The target is the RQC P-site tRNA stabilizing factor from Bacillota.

Target sequence: MRLDKYLKVSRLIKRRTVARQACDGGRIVVNGKLAKASTKVSIDDIIEINFGNKSVKVQVLKIKDTSKKDEAEELFKYL

Starting antibody Fv, numbered sequentially along each chain: VH: EVQLVESGGGLVQPGGSLRLSCAASGFTFGIEYLDWVRQAPGKGLEWVADVAVQFGIMIYNQRFKGRFTLSVDRSKNTLYLQMNSLRAEDTAVYYCAREDESTFGIAYWGQGTLVTVSS VL: DIQMTQSPSSLSASVGDRVTITCKASQDVDDDLAWYQQKPGKAPKLLIYSASKLYTGVPSRFSGSGSGTDFTLTISSLQPEDFATYYCQQDDGDTLTFGQGTKVEIK

This is the structural model for those sequences.
Amino acid sequence: MRLDKYLKVSRLIKRRTVARQACDGGRIVVNGKLAKASTKVSIDDIIEINFGNKSVKVQVLKIKDTSKKDEAEELFKYL
Amino acid sequence: EVQLVESGGGLVQPGGSLRLSCAASGFTFGIEYLDWVRQAPGKGLEWVADVAVQFGIMIYNQRFKGRFTLSVDRSKNTLYLQMNSLRAEDTAVYYCAREDESTFGIAYWGQGTLVTVSS
Amino acid sequence: DIQMTQSPSSLSASVGDRVTITCKASQDVDDDLAWYQQKPGKAPKLLIYSASKLYTGVPSRFSGSGSGTDFTLTISSLQPEDFATYYCQQDDGDTLTFGQGTKVEIK
């Protein structure tokens, strides 16, 4: 699954356009490497989201094409 | 408690400019968005733009592209809407709003500020 | 953009009536739909989020249903304070869009 889609489906980033722009701006790291919007996401990947003055790390637990808001909480865990 | 206070509305001539301010208090930055939503007299709600605050990424309704610009002053916890090349059709109450981080619904609204564009 | 079409545009009802308002999205928005109530001269209030979930402090007579493109707001027993305009809003796409509104008038 593309990183920008995963970020949106997991509700880590509400909109896919914002997820893509965050990737293009160098704000997203996957497994220690700067990621592109098209980066393929796999289970157990570590995603770091750089919010400027802080960052958040999550581990990918599940990958689904669609999610309701309640299901999105199951797709990752905070580190 | 979350509070949003808009200011900067008023009477302006067509072609003029106006800067709206939204002073926000009572919340911490997360995955929430801050929005501008307008409502022309007797009309429905129209989304203008928002910002993903922690990224500083702005998304605009294309109807206002090139005329309206968002900015954020994080030190003052204030969102600005710079409106240029104003037209009569821009006459509206402008609401500052915040999406709730747990629901993503727009749970917090200011009282609105009236912008009147008239010659 | 995702267009949101509400039906009806207005309605008149009596206190105690069951009121149903529909909202149709031009494309699939999953459950990323909210409902708002707005009274004259006031800011909107969030009623329903995620299509069917009641926001805090909202009376239980309000309910929402649907997913994908077809959504419904129901007021099970209309009260005098429910005189207002109701808006649906999607936030699944790249931009936010509101329905045109449904004005509910008390007979």

All structures and binding changes are computational predictions, unconfirmed by measurement.

The first step combines F to Q at heavy position 104 with D to I at light position 30, and the takeaway is that predicted binding improves. In CDR-H3, the glutamine gives up the phenylalanine's packing against target K14. In CDR-L1, the aspartate only grazed target T66, whereas the isoleucine rests against T66 and K68, plausibly using their nonpolar carbons. Neither mutation is tested alone, and both enter the working design.

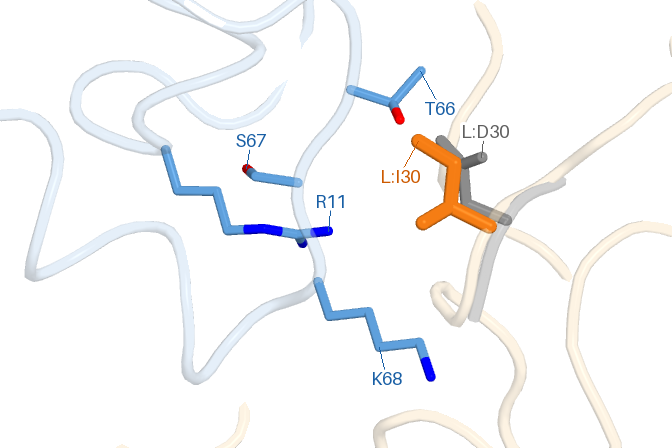
Light D to I at position 30 near target R11, T66, S67 and K68, with the old side chain gray, the new one orange and target residues blue. In every panel, a dashed line is a polar contact in that particular model; only those that persist from model to model count as bonds in the text.

If light position 32 is changed from D to W, binding is likely to be better. This CDR-L1 residue trades a salt bridge with target R11 for packing against both R11 and K14, while light D91 gains a salt bridge to target R15. Arginine and lysine have long hydrocarbon stems, which a broad ring may exploit better than a small acid can. The tryptophan is kept.

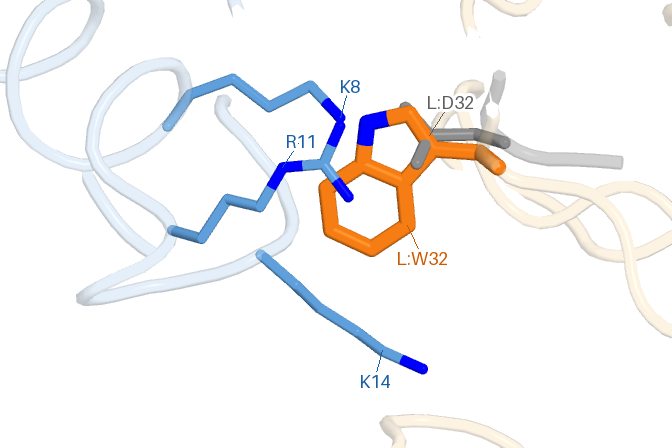
Light D to W at position 32, with target K8, R11 and K14.

Should G to M at heavy position 30 be adopted, the target is expected to be held about equally tightly. The glycine in CDR-H1 skims target N53, and the methionine merely skims Y78 instead. Neighboring heavy I31 gains contact with target I13, without evident benefit. The working design is unchanged.

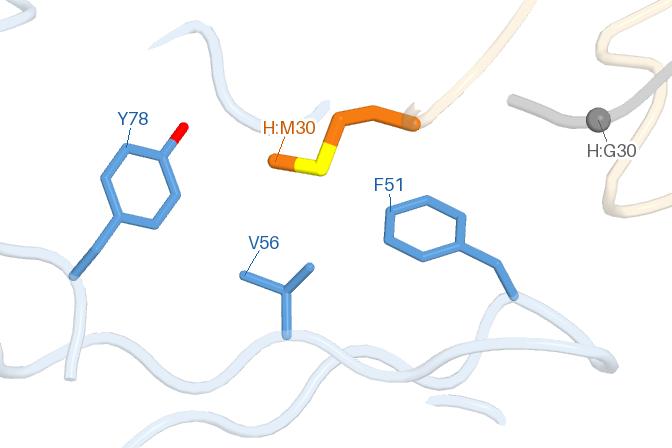
Heavy G to M at position 30, with target F51, V56 and Y78 and the old binder overlaid on the new pose.

The variant with I to R at heavy position 31 and S to H at heavy position 102 is predicted to bind about as well as the working design. Position 31 stays peripheral, its faint contacts moving from target N53 and K54 to F51 and V56. Position 102 hydrogen-bonds to target K69 through its backbone, which either residue can supply. Neither mutation is kept.

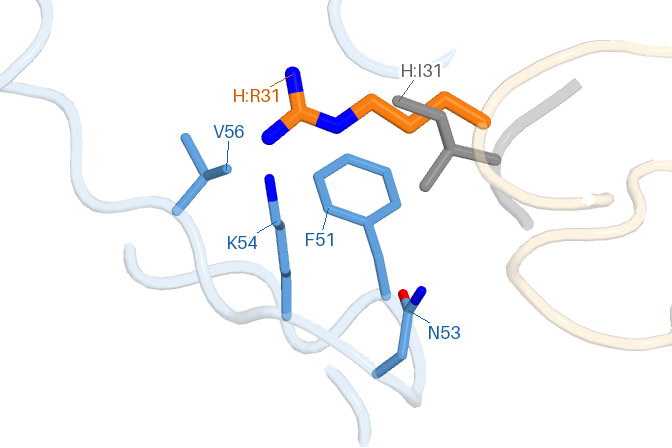
Heavy I to R at position 31, with target F51, N53, K54 and V56.

The mutant combining Q to W at heavy position 54, Q to E at heavy position 104 and S to Q at light position 50 looks like a setback in predicted binding. The tryptophan retains the backbone hydrogen bond to target R27 and the contact with F51, and light Q50 still lies against target K69. The glutamate even adds salt bridges to target R11 and K69. These contacts do not explain the decline, and all three mutations are dropped.

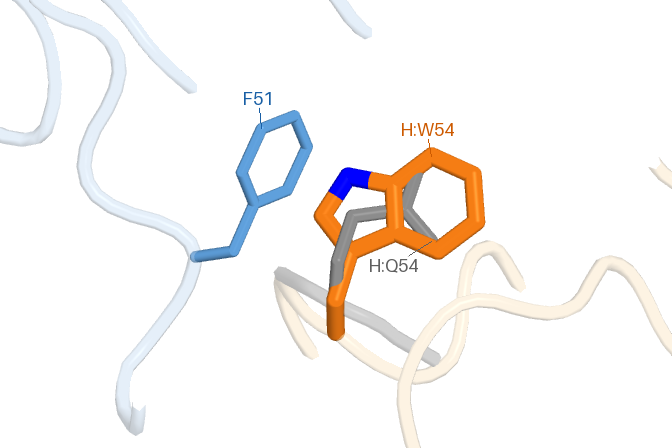
Heavy Q to W at position 54, with target F51.

I to R at heavy position 57, with I to V at light position 30, gives a worse predicted binder. The arginine in CDR-H2 keeps target V18 and Q21 but loses A22, and heavy I59 loses V18. The shorter valine reaches target K68 but no longer T66. Reduced nonpolar contact at either site could be responsible, so both isoleucines stay.

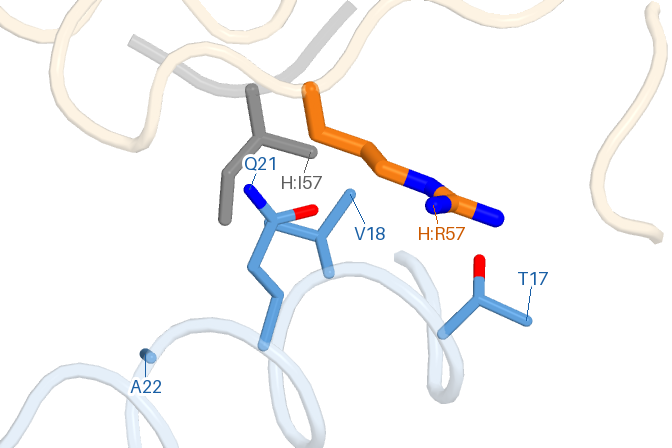
Heavy I to R at position 57, with target T17, V18, Q21 and A22.

For three heavy mutations together, I to P at position 31, A to G at position 52 and F to L at position 55, the computed result is that binding deteriorates. Neither proline nor glycine holds a lasting contact, whereas the alanine touched target V18. The leucine keeps target I13, A22 and F51 and gains a backbone hydrogen bond to R27, but loses the ring's packing with V18, R27 and I49. Smaller side chains probably fill this largely hydrophobic patch less well. The set is discarded.

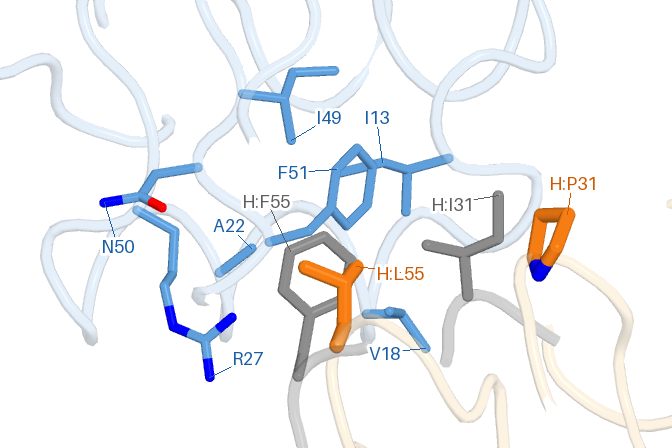
Heavy F to L at position 55 and I to P at position 31, with target I13, V18, A22, R27, I49, N50 and F51.

If I to L at heavy position 31, G to A at heavy position 105 and K to Y at light position 53 are made together, binding is likely to be better. The leucine settles against target F51, while position 105 remains out of steady contact. In CDR-L2, the tyrosine exchanges a salt bridge with target D70 for packing against K69, and heavy Q104 gains a backbone hydrogen bond to target K14. The added packing may outweigh the lost charge pair, though individual contributions are unresolved. All three are carried forward.

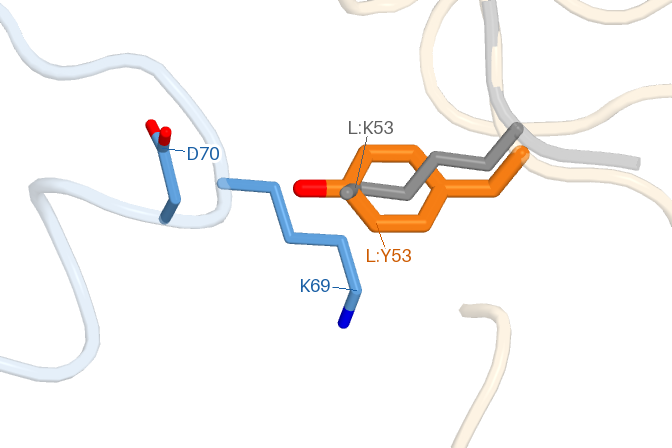
Light K to Y at position 53, with target K69 and D70.

Should G to M at heavy position 30, G to S at light position 93 and L to Y at light position 96 be adopted, the target is expected to be held more tightly. The methionine and serine make only glancing contacts. In CDR-L3, where the leucine just brushed target R15, the tyrosine lies against and hydrogen-bonds to both K14 and R15. Target R15 also gains a salt bridge with light D94, losing those with heavy E99 and light D91. The tyrosine is a plausible but unisolated contributor, and all three join the working design.

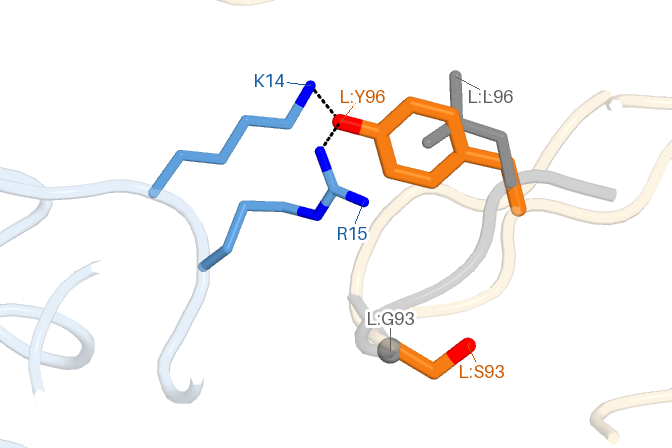
Light L to Y at position 96 and G to S at position 93, with target K14 and R15.

The variant with D to L at heavy position 50 and D to G at light position 91 is predicted to bind the target worse. The leucine touches target R15 but cannot replace the salt bridge, and the glycine loses both the packing and the salt bridge with target K14. Stripping acidic partners from these adjacent positive charges is the likely cost. Both aspartates are retained.

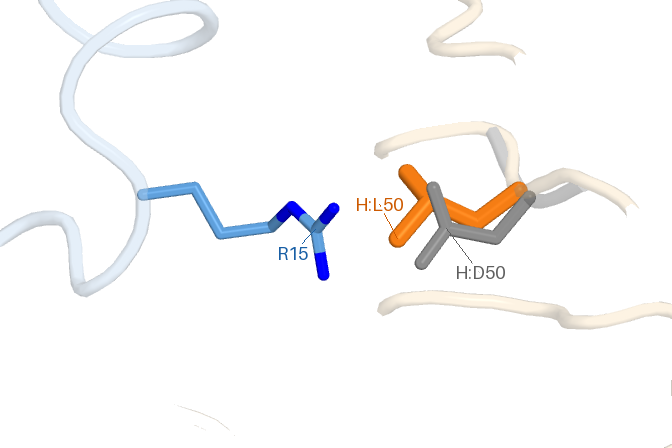
Heavy D to L at position 50, with target R15.

The E to P mutant at heavy position 99 looks like a large setback in modelled binding. The proline in CDR-H3 still contacts target K14, but the salt bridge is gone. The binder also repositions, separating heavy L31 from target F51 and light I30 from target T66. Both the missing charge and proline's constraint on the loop could matter. The glutamate stays.

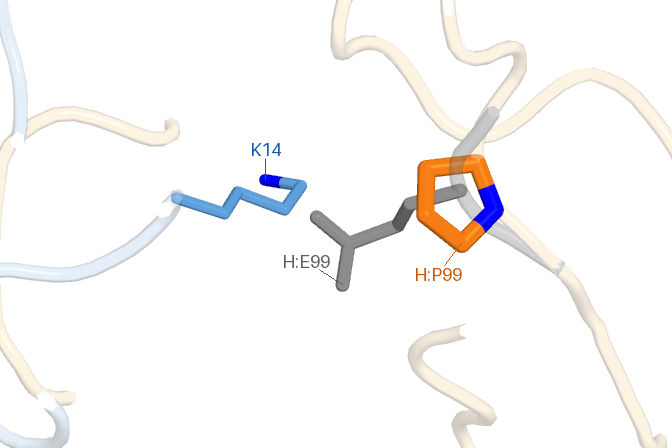
Heavy E to P at position 99, with target K14 and the old binder overlaid on the new pose.

W to D at light position 32, with Y to L at light position 96, gives a worse predicted binder. These reversions restore the aspartate's salt bridge to target R11 but remove both rings from target K14, along with the tyrosine's hydrogen bonds to K14 and R15. This supports the inference that aromatic packing suits these basic residues, and the rings are retained.

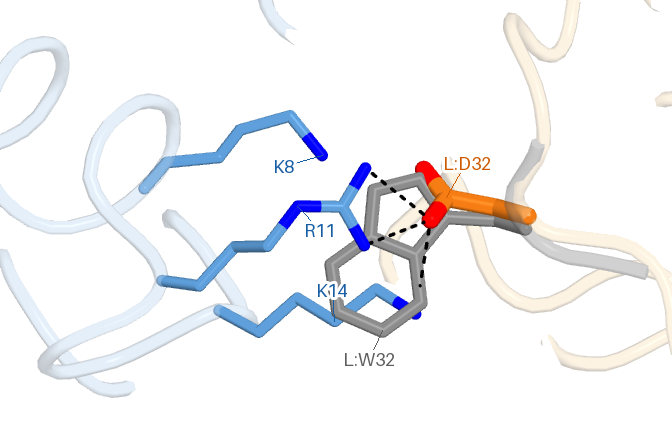
Light W to D at position 32, with target K8, R11 and K14.

For F to L at heavy position 55, combined with W to D at light position 32 and Y to L at light position 96, the takeaway is that predicted binding deteriorates sharply. The heavy-chain leucine contacts target R27 and F51 but abandons I13, V18 and A22, and heavy E99 loses its salt bridge to target K14. Only position 55 distinguishes this variant from the previous one, so the deeper decline points to the value of the phenylalanine. None is adopted.

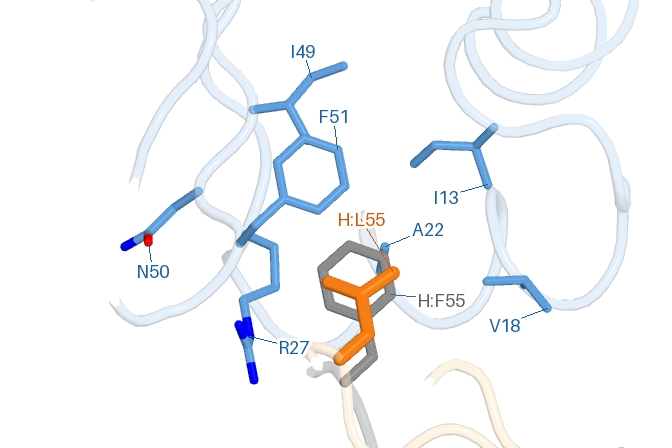
Heavy F to L at position 55, with target I13, V18, A22, R27, I49, N50 and F51.

If D to M at heavy position 50 and D to N at light position 91 are made, binding is likely to be far poorer. The methionine lies against target R15 and V18 without pairing charges, and the asparagine leaves target K14 for a backbone hydrogen bond to K8. The binder sits differently, and heavy E99 also loses its bridge to K14. A new bridge from heavy D35 to target R15 apparently cannot compensate. The working design stands.

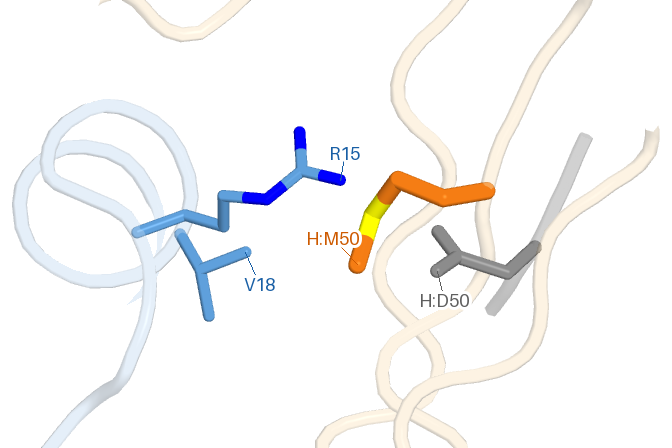
Heavy D to M at position 50, with target R15 and V18.

Should S to E at heavy position 102, Q to G at heavy position 104 and W to E at light position 32 be adopted, the target is expected to be held more weakly. Position 102 only grazes target K69 either way, and the glycine loses the glutamine's hydrogen bond to the backbone of target R11. Light E32 touches R11 and bridges to target K8 but loses K14. An acid again seems a poor substitute for the tryptophan, although the other mutations may contribute. The set is rejected.

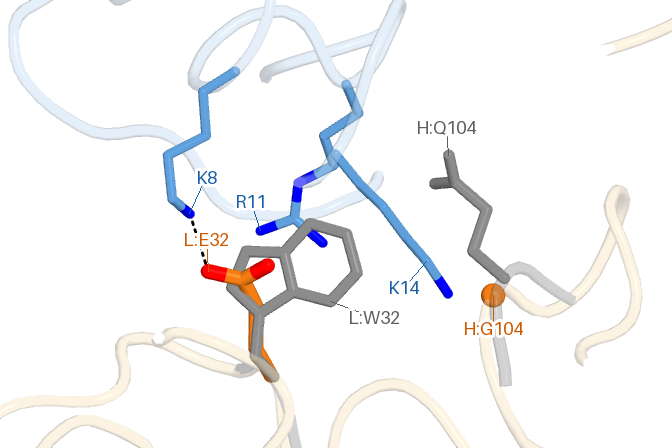
Light W to E at position 32 and heavy Q to G at position 104, with target K8, R11 and K14.

The variant with Y to N at heavy position 33 and D to L at heavy position 50 is predicted to bind far worse. The tyrosine in CDR-H1 rested against target R15 and V18, whereas the asparagine scarcely reaches K14 and R15. The leucine again forfeits the salt bridge to R15. The binder moves, perhaps because R15 loses two supports at once, and neither mutation is kept.

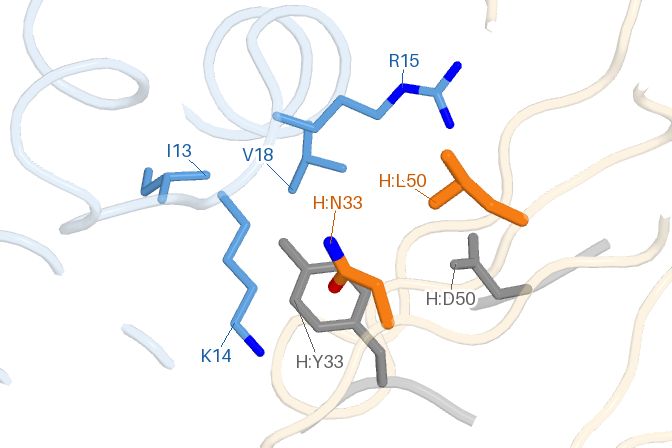
Heavy Y to N at position 33 and D to L at position 50, with target I13, K14, R15 and V18.

The best design is the one reached in the ninth step, with a confidently modelled interface and far better predicted binding than the starting antibody.

Final sequence: VH: EVQLVESGGGLVQPGGSLRLSCAASGFTFMLEYLDWVRQAPGKGLEWVADVAVQFGIMIYNQRFKGRFTLSVDRSKNTLYLQMNSLRAEDTAVYYCAREDESTQAIAYWGQGTLVTVSS VL: DIQMTQSPSSLSASVGDRVTITCKASQDVIDWLAWYQQKPGKAPKLLIYSASYLYTGVPSRFSGSGSGTDFTLTISSLQPEDFATYYCQQDDSDTYTFGQGTKVEIK

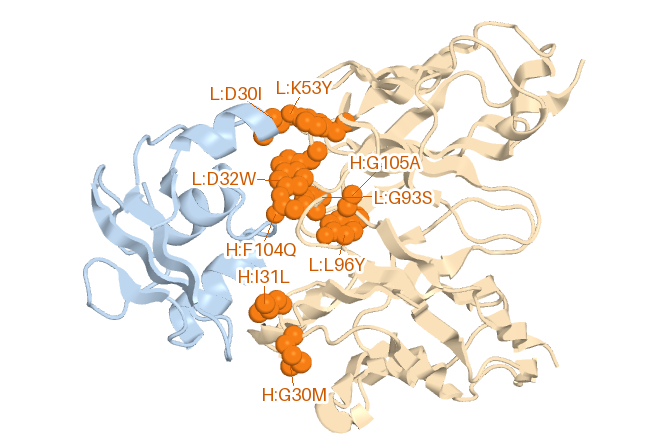
The final complex, with the target pale blue, the binder pale orange and side chains that differ from the start as orange spheres.

The predictions favor surrounding the target's basic loop residues with both acids and aromatic rings. Heavy E99 and light D91 pair with target K14, heavy D50 and light D94 with R15, light D31 with R11, and light D92 with K8. Among the rings, light W32 covers target R11 and K14, light Y96 packs and hydrogen-bonds with K14 and R15, and heavy Y33 spans R15 and V18.

The target's hydrophobic patch of I13, V18, A22 and F51 appears to want the phenylalanine at heavy 55, flanked by nonpolar side chains at heavy 31, 52, 57 and 59. Packing from light I30 and Y53 accompanies predicted gains near target T66, K68 and K69, while heavy 30 and 102 seem tolerant.

The predictions argue against proline at heavy 99, neutralizing heavy 50 and light 91 together, and shrinking the central aromatic residues. They also disfavor adding acids simply because the target is basic: at light 32, a ring is expected to bind better than a residue that forms a salt bridge.